# Exploring a minibinder against a Hymenobacter DUF4279 protein

The target is a DUF4279 domain-containing protein from Hymenobacter, and the binder is an 87-residue miniprotein.

Target sequence: MEPNKLPDFIDYFRQLATANLALGGSFVHGAAGRILAGSRSGIEYPCLWLETPTLAFEEKDGTAPLGKRRCAWVVLQKVPTDDYEAQDAGWAQAEHLALQVLSRMLRDRKRRRFHFTLNANPLEPVATLTVDNEIGFRLEFELEQYVPDLAYDPALWAPDTL

Starting binder sequence: REVIASIDLRQPSGLGITLTFYDDGSATVEALNPNDTAEILETEVVSPDEMTAIIEFNGEEYLAILQRIGEEEGFWMLRMRYRRRRR

Modelled complex:
Amino acid sequence: MEPNKLPDFIDYFRQLATANLALGGSFVHGAAGRILAGSRSGIEYPCLWLETPTLAFEEKDGTAPLGKRRCAWVVLQKVPTDDYEAQDAGWAQAEHLALQVLSRMLRDRKRRRFHFTLNANPLEPVATLTVDNEIGFRLEFELEQYVPDLAYDPALWAPDTL
Amino acid sequence: REVIASIDLRQPSGLGITLTFYDDGSATVEALNPNDTAEILETEVVSPDEMTAIIEFNGEEYLAILQRIGEEEGFWMLRMRYRRRRR
Repeated sequence: MEPNKLPDFIDYFRQLATANLALGGSFVHGAAGRILAGSRSGIEYPCLWLETPTLAFEEKDGTAPLGKRRCAWVVLQKVPTDDYEAQDAGWAQAEHLALQVLSRMLRDRKRRRFHFTLNANPLEPVATLTVDNEIGFRLEFELEQYVPDLAYDPALWAPDTL
Repeated sequence: REVIASIDLRQPSGLGITLTFYDDGSATVEALNPNDTAEILETEVVSPDEMTAIIEFNGEEYLAILQRIGEEEGFWMLRMRYRRRRR
């Protein structure tokens, strides 16, 4: 079944990072401030950074809107600034690891455990401008799903006035 | 004009550049190897948190996307996408 709620979506990737031997459970979800804080507080590299997905709605005639989650993750590696050989090795390691993360997602999709579309999005090389030199690869993907929390709950609302 | 981000990039694809973005939305690029060529073809300020540049490096086009990932000064992420030419 698909992770229709944000906590379940985050847990899928947290468990993926835990299962991957190179990541060893190194996982961050959220805004870049968490990456900055983690880098200074001893985040393990390589790490999987899951950006908070956006949720867009597609309206249809007379039916509840479908949700499209626009998602991205980044595999980050820390590299020294003045060692070109170590930087090249870091890029190669990050690319290999990012491809394995995608490979696991594709396996889970084939097994109907996780549905997503790639929409021809590339695996993007990235670098962050922090006090620690971080490089890696970013993948955007999309989920189309029903949004269970869009179901109206009258208990959360004051009664209508007639 | 003030520099908002400057990055030296060496990538597995062979791309090797210094890329600088300025607060007026302009960008400059310089190849790390003097035998390579690098040129800015186009820039765009997409939003206060996103700027783009189209770069030609050794005849190949790249889309550089500079994205603010935090409220702190200098907390940006550079994303690079290869753009295929029709030739």

The site on the target centres on a strand running from E124 to T128, with its adjoining loops. Around it lie helical patches at A32, I35 and L36 and at Y84, Q87, D88 and W91, along with W49 and the charged E51, R138 and E140. All structures and binding effects described here are computed predictions, not measurements.

## 1. T52R and I69L

Q: Is the T52R, I69L variant predicted to bind less or more avidly than the starting design?

A: More avidly. Binder position 52, on strand 5, makes no lasting target contact with either side chain. On strand 6, L69 rests against target A32 just as isoleucine does, while binder M77 gains a contact with target T128. The packing may settle more favourably, but neither change can be credited alone. Both are carried forward in what is now the current lead.

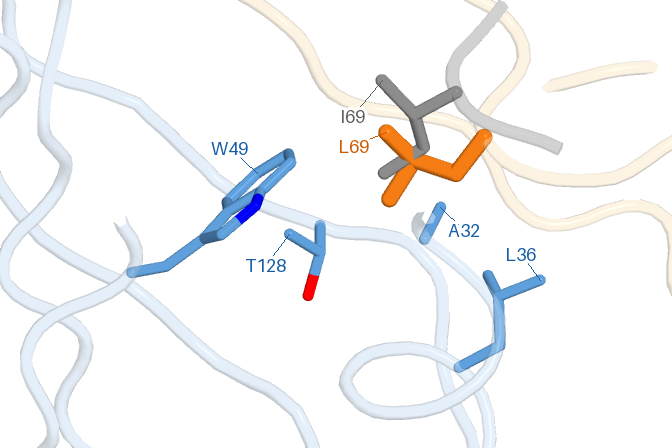
I69L near target A32, L36, W49 and T128, with the old side chain in gray, the new one in orange and target residues in blue. Here and below, any dashes link polar atoms that lie close in one sampled model; only those that persist from model to model count as bonds in the text.

## 2. Q11M and L69K

Q: Do Q11M and L69K improve complementarity at the modelled interface?

A: Yes, predicted binding improves. On binder strand 1, M11 keeps glutamine's contacts with target W91 and P125. K69 leaves target A32 to lie against W49 and form a salt bridge with E51, although it also nears the like-charged R138. Binder F75 gains target I35, W49 and T128. The new charge pair and broader nonpolar packing may both contribute, and both changes join the current lead.

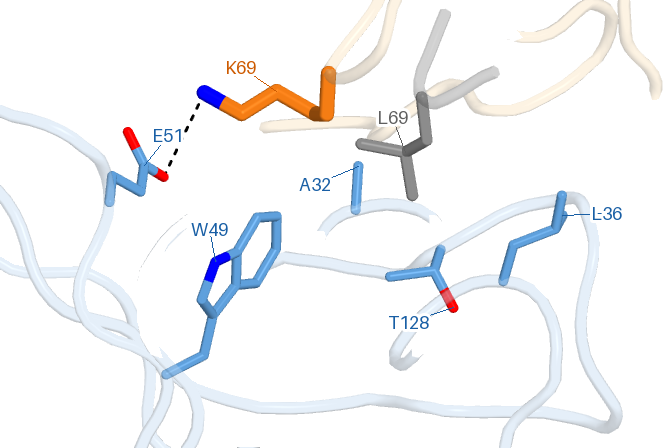
L69K with target A32, L36, W49, E51 and T128.

## 3. L78E

Q: How does L78E alter the way the binder recognises the target?

A: Predicted recognition worsens sharply. In the current lead, L78 on strand 7 forms a backbone hydrogen bond with target A127, but the variant has no reliable bound arrangement. Glutamate offers the same backbone groups, so the leucine side chain probably helps support this strand pairing in a way a charged one cannot. L78 stays.

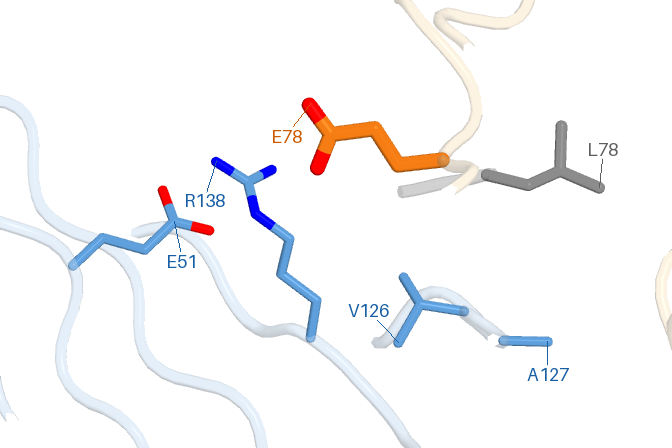
L78E with target E51, V126, A127 and R138.

## 4. R79I and M80N

Q: Before I order R79I with M80N, is the pair expected to hurt binding?

A: Yes, predicted binding suffers badly. On strand 7 of the current lead, R79 lies against target V126 and R138 and forms salt bridges with E124 and E140, while M80 pairs its backbone with target P125. The variant cannot be placed with confidence. Isoleucine cannot supply those salt bridges, a plausible cost, though N80 may also disturb the strand. Neither change is kept.

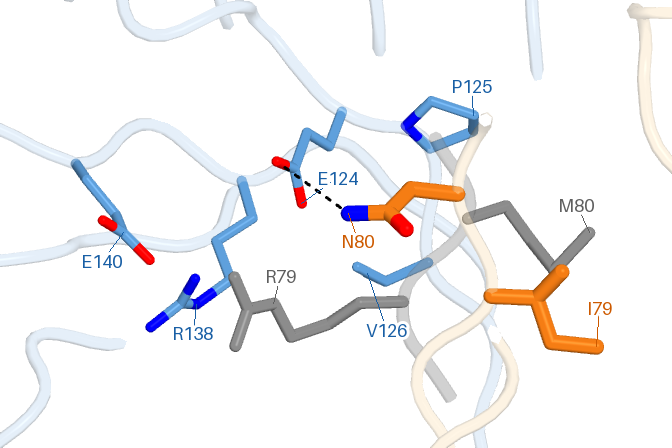
R79I and M80N with target E124, P125, V126, R138 and E140.

## 5. L9F

Q: Would the L9F variant be expected to bind better or worse than the current lead?

A: Far better, by prediction. On binder strand 1, L9 touches only target W91, whereas F9 also reaches P125, V126 and A127. The larger ring appears to fill the space between the target's helix and strand. Nearby, binder R10 gains a hydrogen bond to target Q87, and binder P12 now meets target D88. L9F enters the current lead.

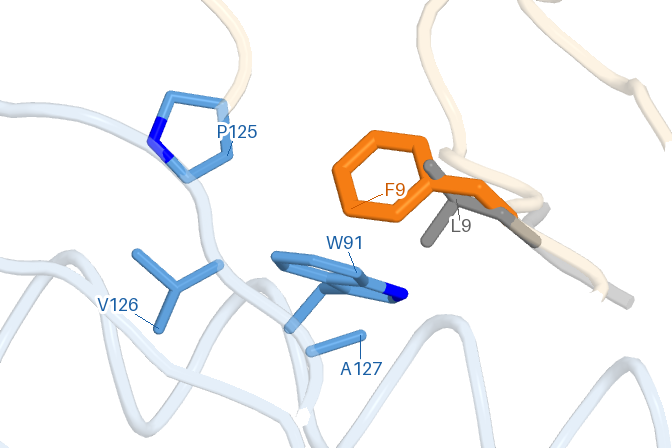
L9F with target W91, P125, V126 and A127.

## 6. S6R and M11D

Q: Does the S6R, M11D variant bind less or more avidly than the current lead in the prediction?

A: Less avidly. Both changes sit on binder strand 1, where position 6 only grazes target L129 before and after. D11 keeps target W91 but loses P125, and binder P12 loses target D88. A short, charged aspartate probably suits this nonpolar surface less well than methionine, although S6R may share the blame. Both are dropped.

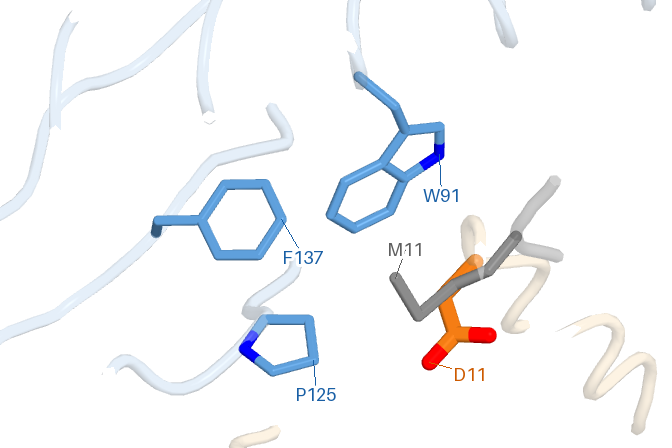
M11D with target W91, P125 and F137.

## 7. G74Y and R79Y

Q: Do G74Y and R79Y improve complementarity with the target?

A: No, predicted binding becomes much worse. In the current lead, loop residue G74 just brushes target L36, and R79 pairs with target E124 and E140. No dependable complex emerges for the variant. Tyrosine lacks the positive charge of R79 and may also strain a loop built around glycine, but these effects cannot be separated. The current lead stands.

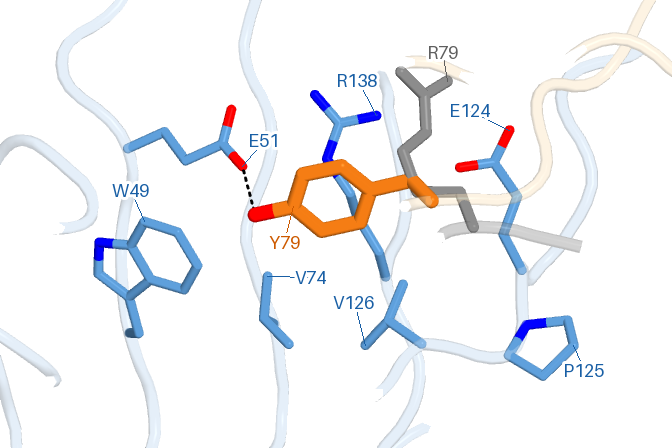
R79Y with nearby target residues including E51, E124, V126 and R138.

## 8. G74F and L78Y

Q: How do G74F and L78Y alter recognition of the target?

A: Computed recognition worsens greatly. The variant's position is too uncertain to tell what becomes of the backbone bond between binder residue 78 and target A127. Together with L78E, this suggests that leucine's size and nonpolar character both matter. However, replacing the binder's loop glycine near target L36 could also explain the loss. Neither change is retained.

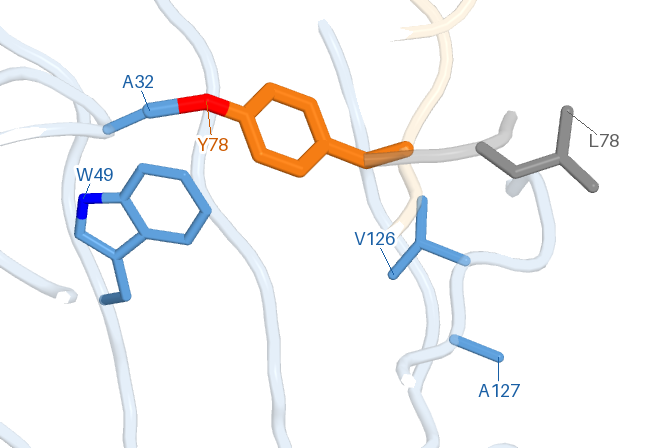
L78Y with target A32, W49, V126 and A127.

## 9. P12I

Q: Before P12I goes on the order sheet, does it hurt predicted binding?

A: Yes, severely. P12, in the loop after binder strand 1, lies against target D88 and W91, whereas I12 keeps only D88. Binder R10 also loses its hydrogen bond to target Q87, and a new contact between binder W76 and target L129 does not compensate. Proline's rigid ring probably shapes the loop to fit the helix, and P12 is kept.

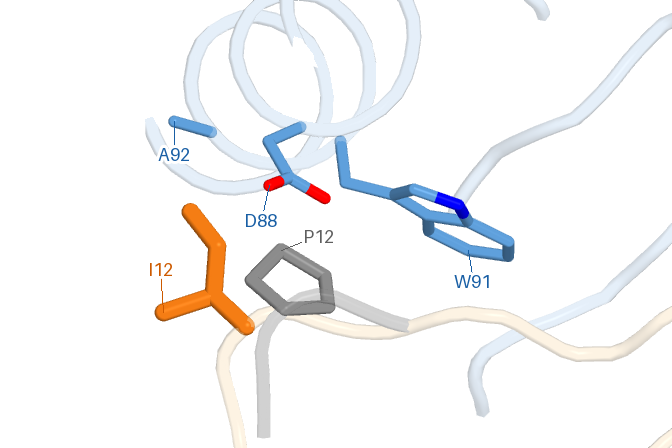
P12I with target D88, W91 and A92.

## 10. M11Q and F75H

Q: Would the M11Q, F75H variant bind better or worse than the current lead?

A: It is predicted to bind worse. Restoring binder Q11 preserves the contacts with target W91 and P125. On strand 7, however, F75 nestles among target A32, I35, L36, W49, T128 and T130, while H75 reaches only L36. The smaller, more polar ring seems the likelier cause, though it is not tested alone. Both changes are set aside.

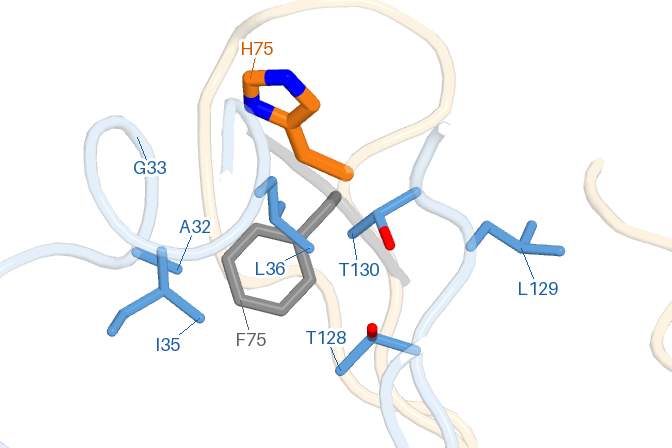
F75H with target residues including A32, I35, L36, T128 and T130.

## 11. R10Y and R81L

Q: Is the R10Y, R81L variant modelled to bind less or more avidly than the current lead?

A: Much less avidly. On binder strand 1, R10 forms a salt bridge with target D88 and hydrogen bonds with Q87 and the Y84 backbone. Y10 still touches these residues, but replaces those polar links with a hydrogen bond to D88. On strand 7, L81 touches target E124 but gives up arginine's P122 contact and salt bridges to E124 and E140.

Packing elsewhere shifts both ways: binder M77 gains target W49, for example, while binder F75 loses target I35. Lost charge pairing at either changed position could explain the result, and both arginines stay.

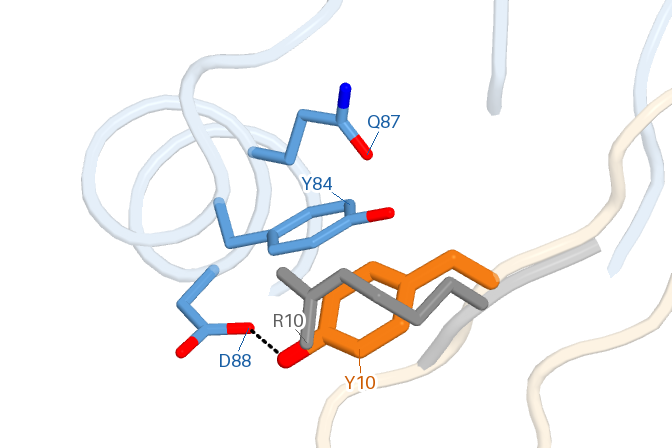
R10Y with target Y84, Q87 and D88.

## 12. S6V and R79F

Q: Do S6V and R79F make the interface more complementary?

A: No, predicted binding falls steeply. The variant has no trustworthy placement from which to read contacts. Binder S6 hardly meets target L129, so suspicion falls on removing the salt bridges from binder R79 to target E124 and E140. That fits the isoleucine and tyrosine variants at 79, although each also carries a second change. The current lead is unchanged.

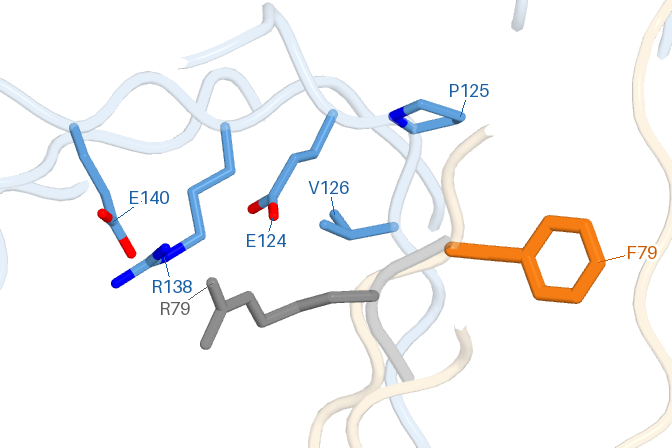
R79F, with the variant laid onto the earlier design's pose, beside target E124, P125, V126, R138 and E140.

## 13. R10I and E73I

Q: How do R10I and E73I affect the way the binder recognises the target?

A: Predicted recognition is far poorer. Where the variant would sit is unclear. In the current lead, loop residue E73 only skims target L36, whereas R10 has polar links to target Y84, Q87 and D88 that an isoleucine side chain cannot make. R10I is therefore the stronger suspect, without clearing E73I. Neither is carried forward.

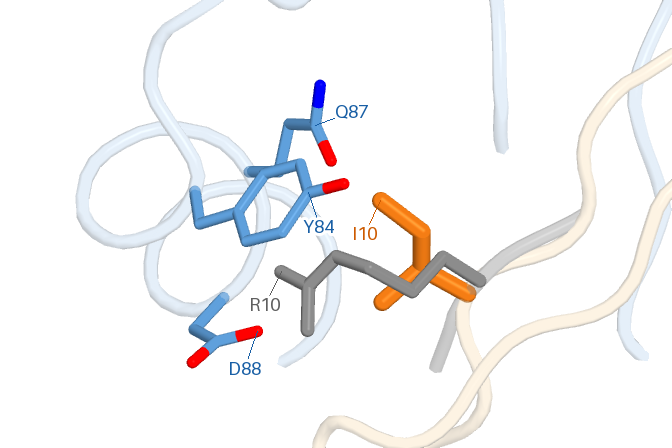
R10I, with the variant superimposed on the earlier design's pose, beside target Y84, Q87 and D88.

## 14. G70A and F75Y

Q: Before I order G70A with F75Y, should I expect them to hurt binding?

A: Yes, computed binding suffers heavily. Binder G70 is a loop residue in marginal contact with target A32, and binder F75 occupies the largely nonpolar patch around target I35 and W49. The variant finds no convincing fit. Tyrosine's hydroxyl may be hard to bury there, or alanine may restrict the loop. Both changes are discarded.

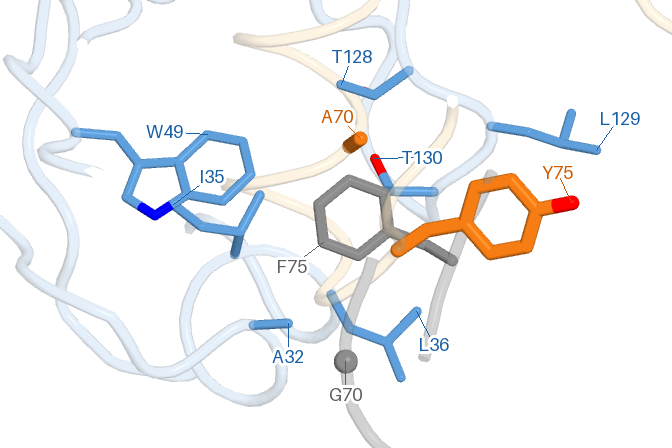
F75Y and G70A, with the variant laid onto the earlier design's pose, near target residues including A32, I35, L36, W49 and T128.

## 15. R10L

Q: Would the R10L variant bind better or worse than the current lead?

A: Far worse, according to the prediction. Binder L10 still touches target Y84 but loses the D88 salt bridge and the hydrogen bonds to Y84, Q87 and W91. Binder F75 trades target I35 for G33, and new contacts from binder A5 and W76 to target L129 do not offset the losses. This lone change suggests that nonpolar packing cannot replace arginine's polar network. R10 stays.

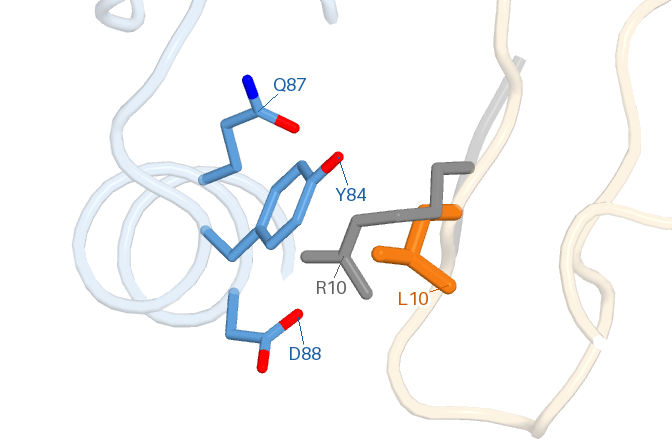
R10L with target Y84, Q87 and D88.

## What this target wants from a binder

The best design is variant 5, which carries L9F, Q11M, T52R and I69K relative to the start. It is predicted to bind far better than the starting design, and its interface is modelled with confidence.

Final binder sequence: REVIASIDFRMPSGLGITLTFYDDGSATVEALNPNDTAEILETEVVSPDEMRAIIEFNGEEYLAILQRKGEEEGFWMLRMRYRRRRR

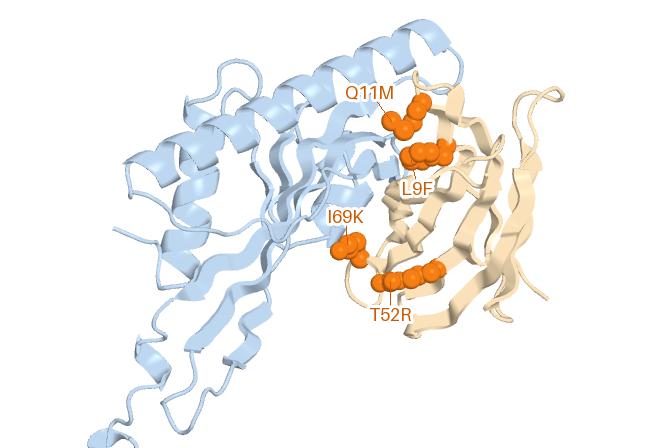
The whole final complex, with the target in pale blue, the binder in pale orange and side chains that differ from the start as orange spheres.

The predictions favour a binder strand whose W76, L78 and M80 pair through their backbones with target L129, A127 and P125. Nonpolar side chains flank this pairing. Binder F9, the only gain traced to a single change, spans target W91 and the strand, while binder F75 covers the patch around target I35, L36 and W49. Proline at binder position 12, and probably methionine at 11, suit target W91.

They also favour positive charges facing the target's acidic residues: binder R10 at target D88, binder R79 and R81 at target E124 and E140, and binder K69 at target E51. The evidence is direct for R10 and comes from paired changes for the others. Binder R52 has no evident interface role.

The predictions argue against making those interface arginines hydrophobic or aromatic, placing acids at binder positions 11 or 78, or trading P12 for isoleucine. Paired changes also suggest avoiding polar rings at binder positions 75 and 78, and larger residues in place of the binder's loop glycines G70 and G74.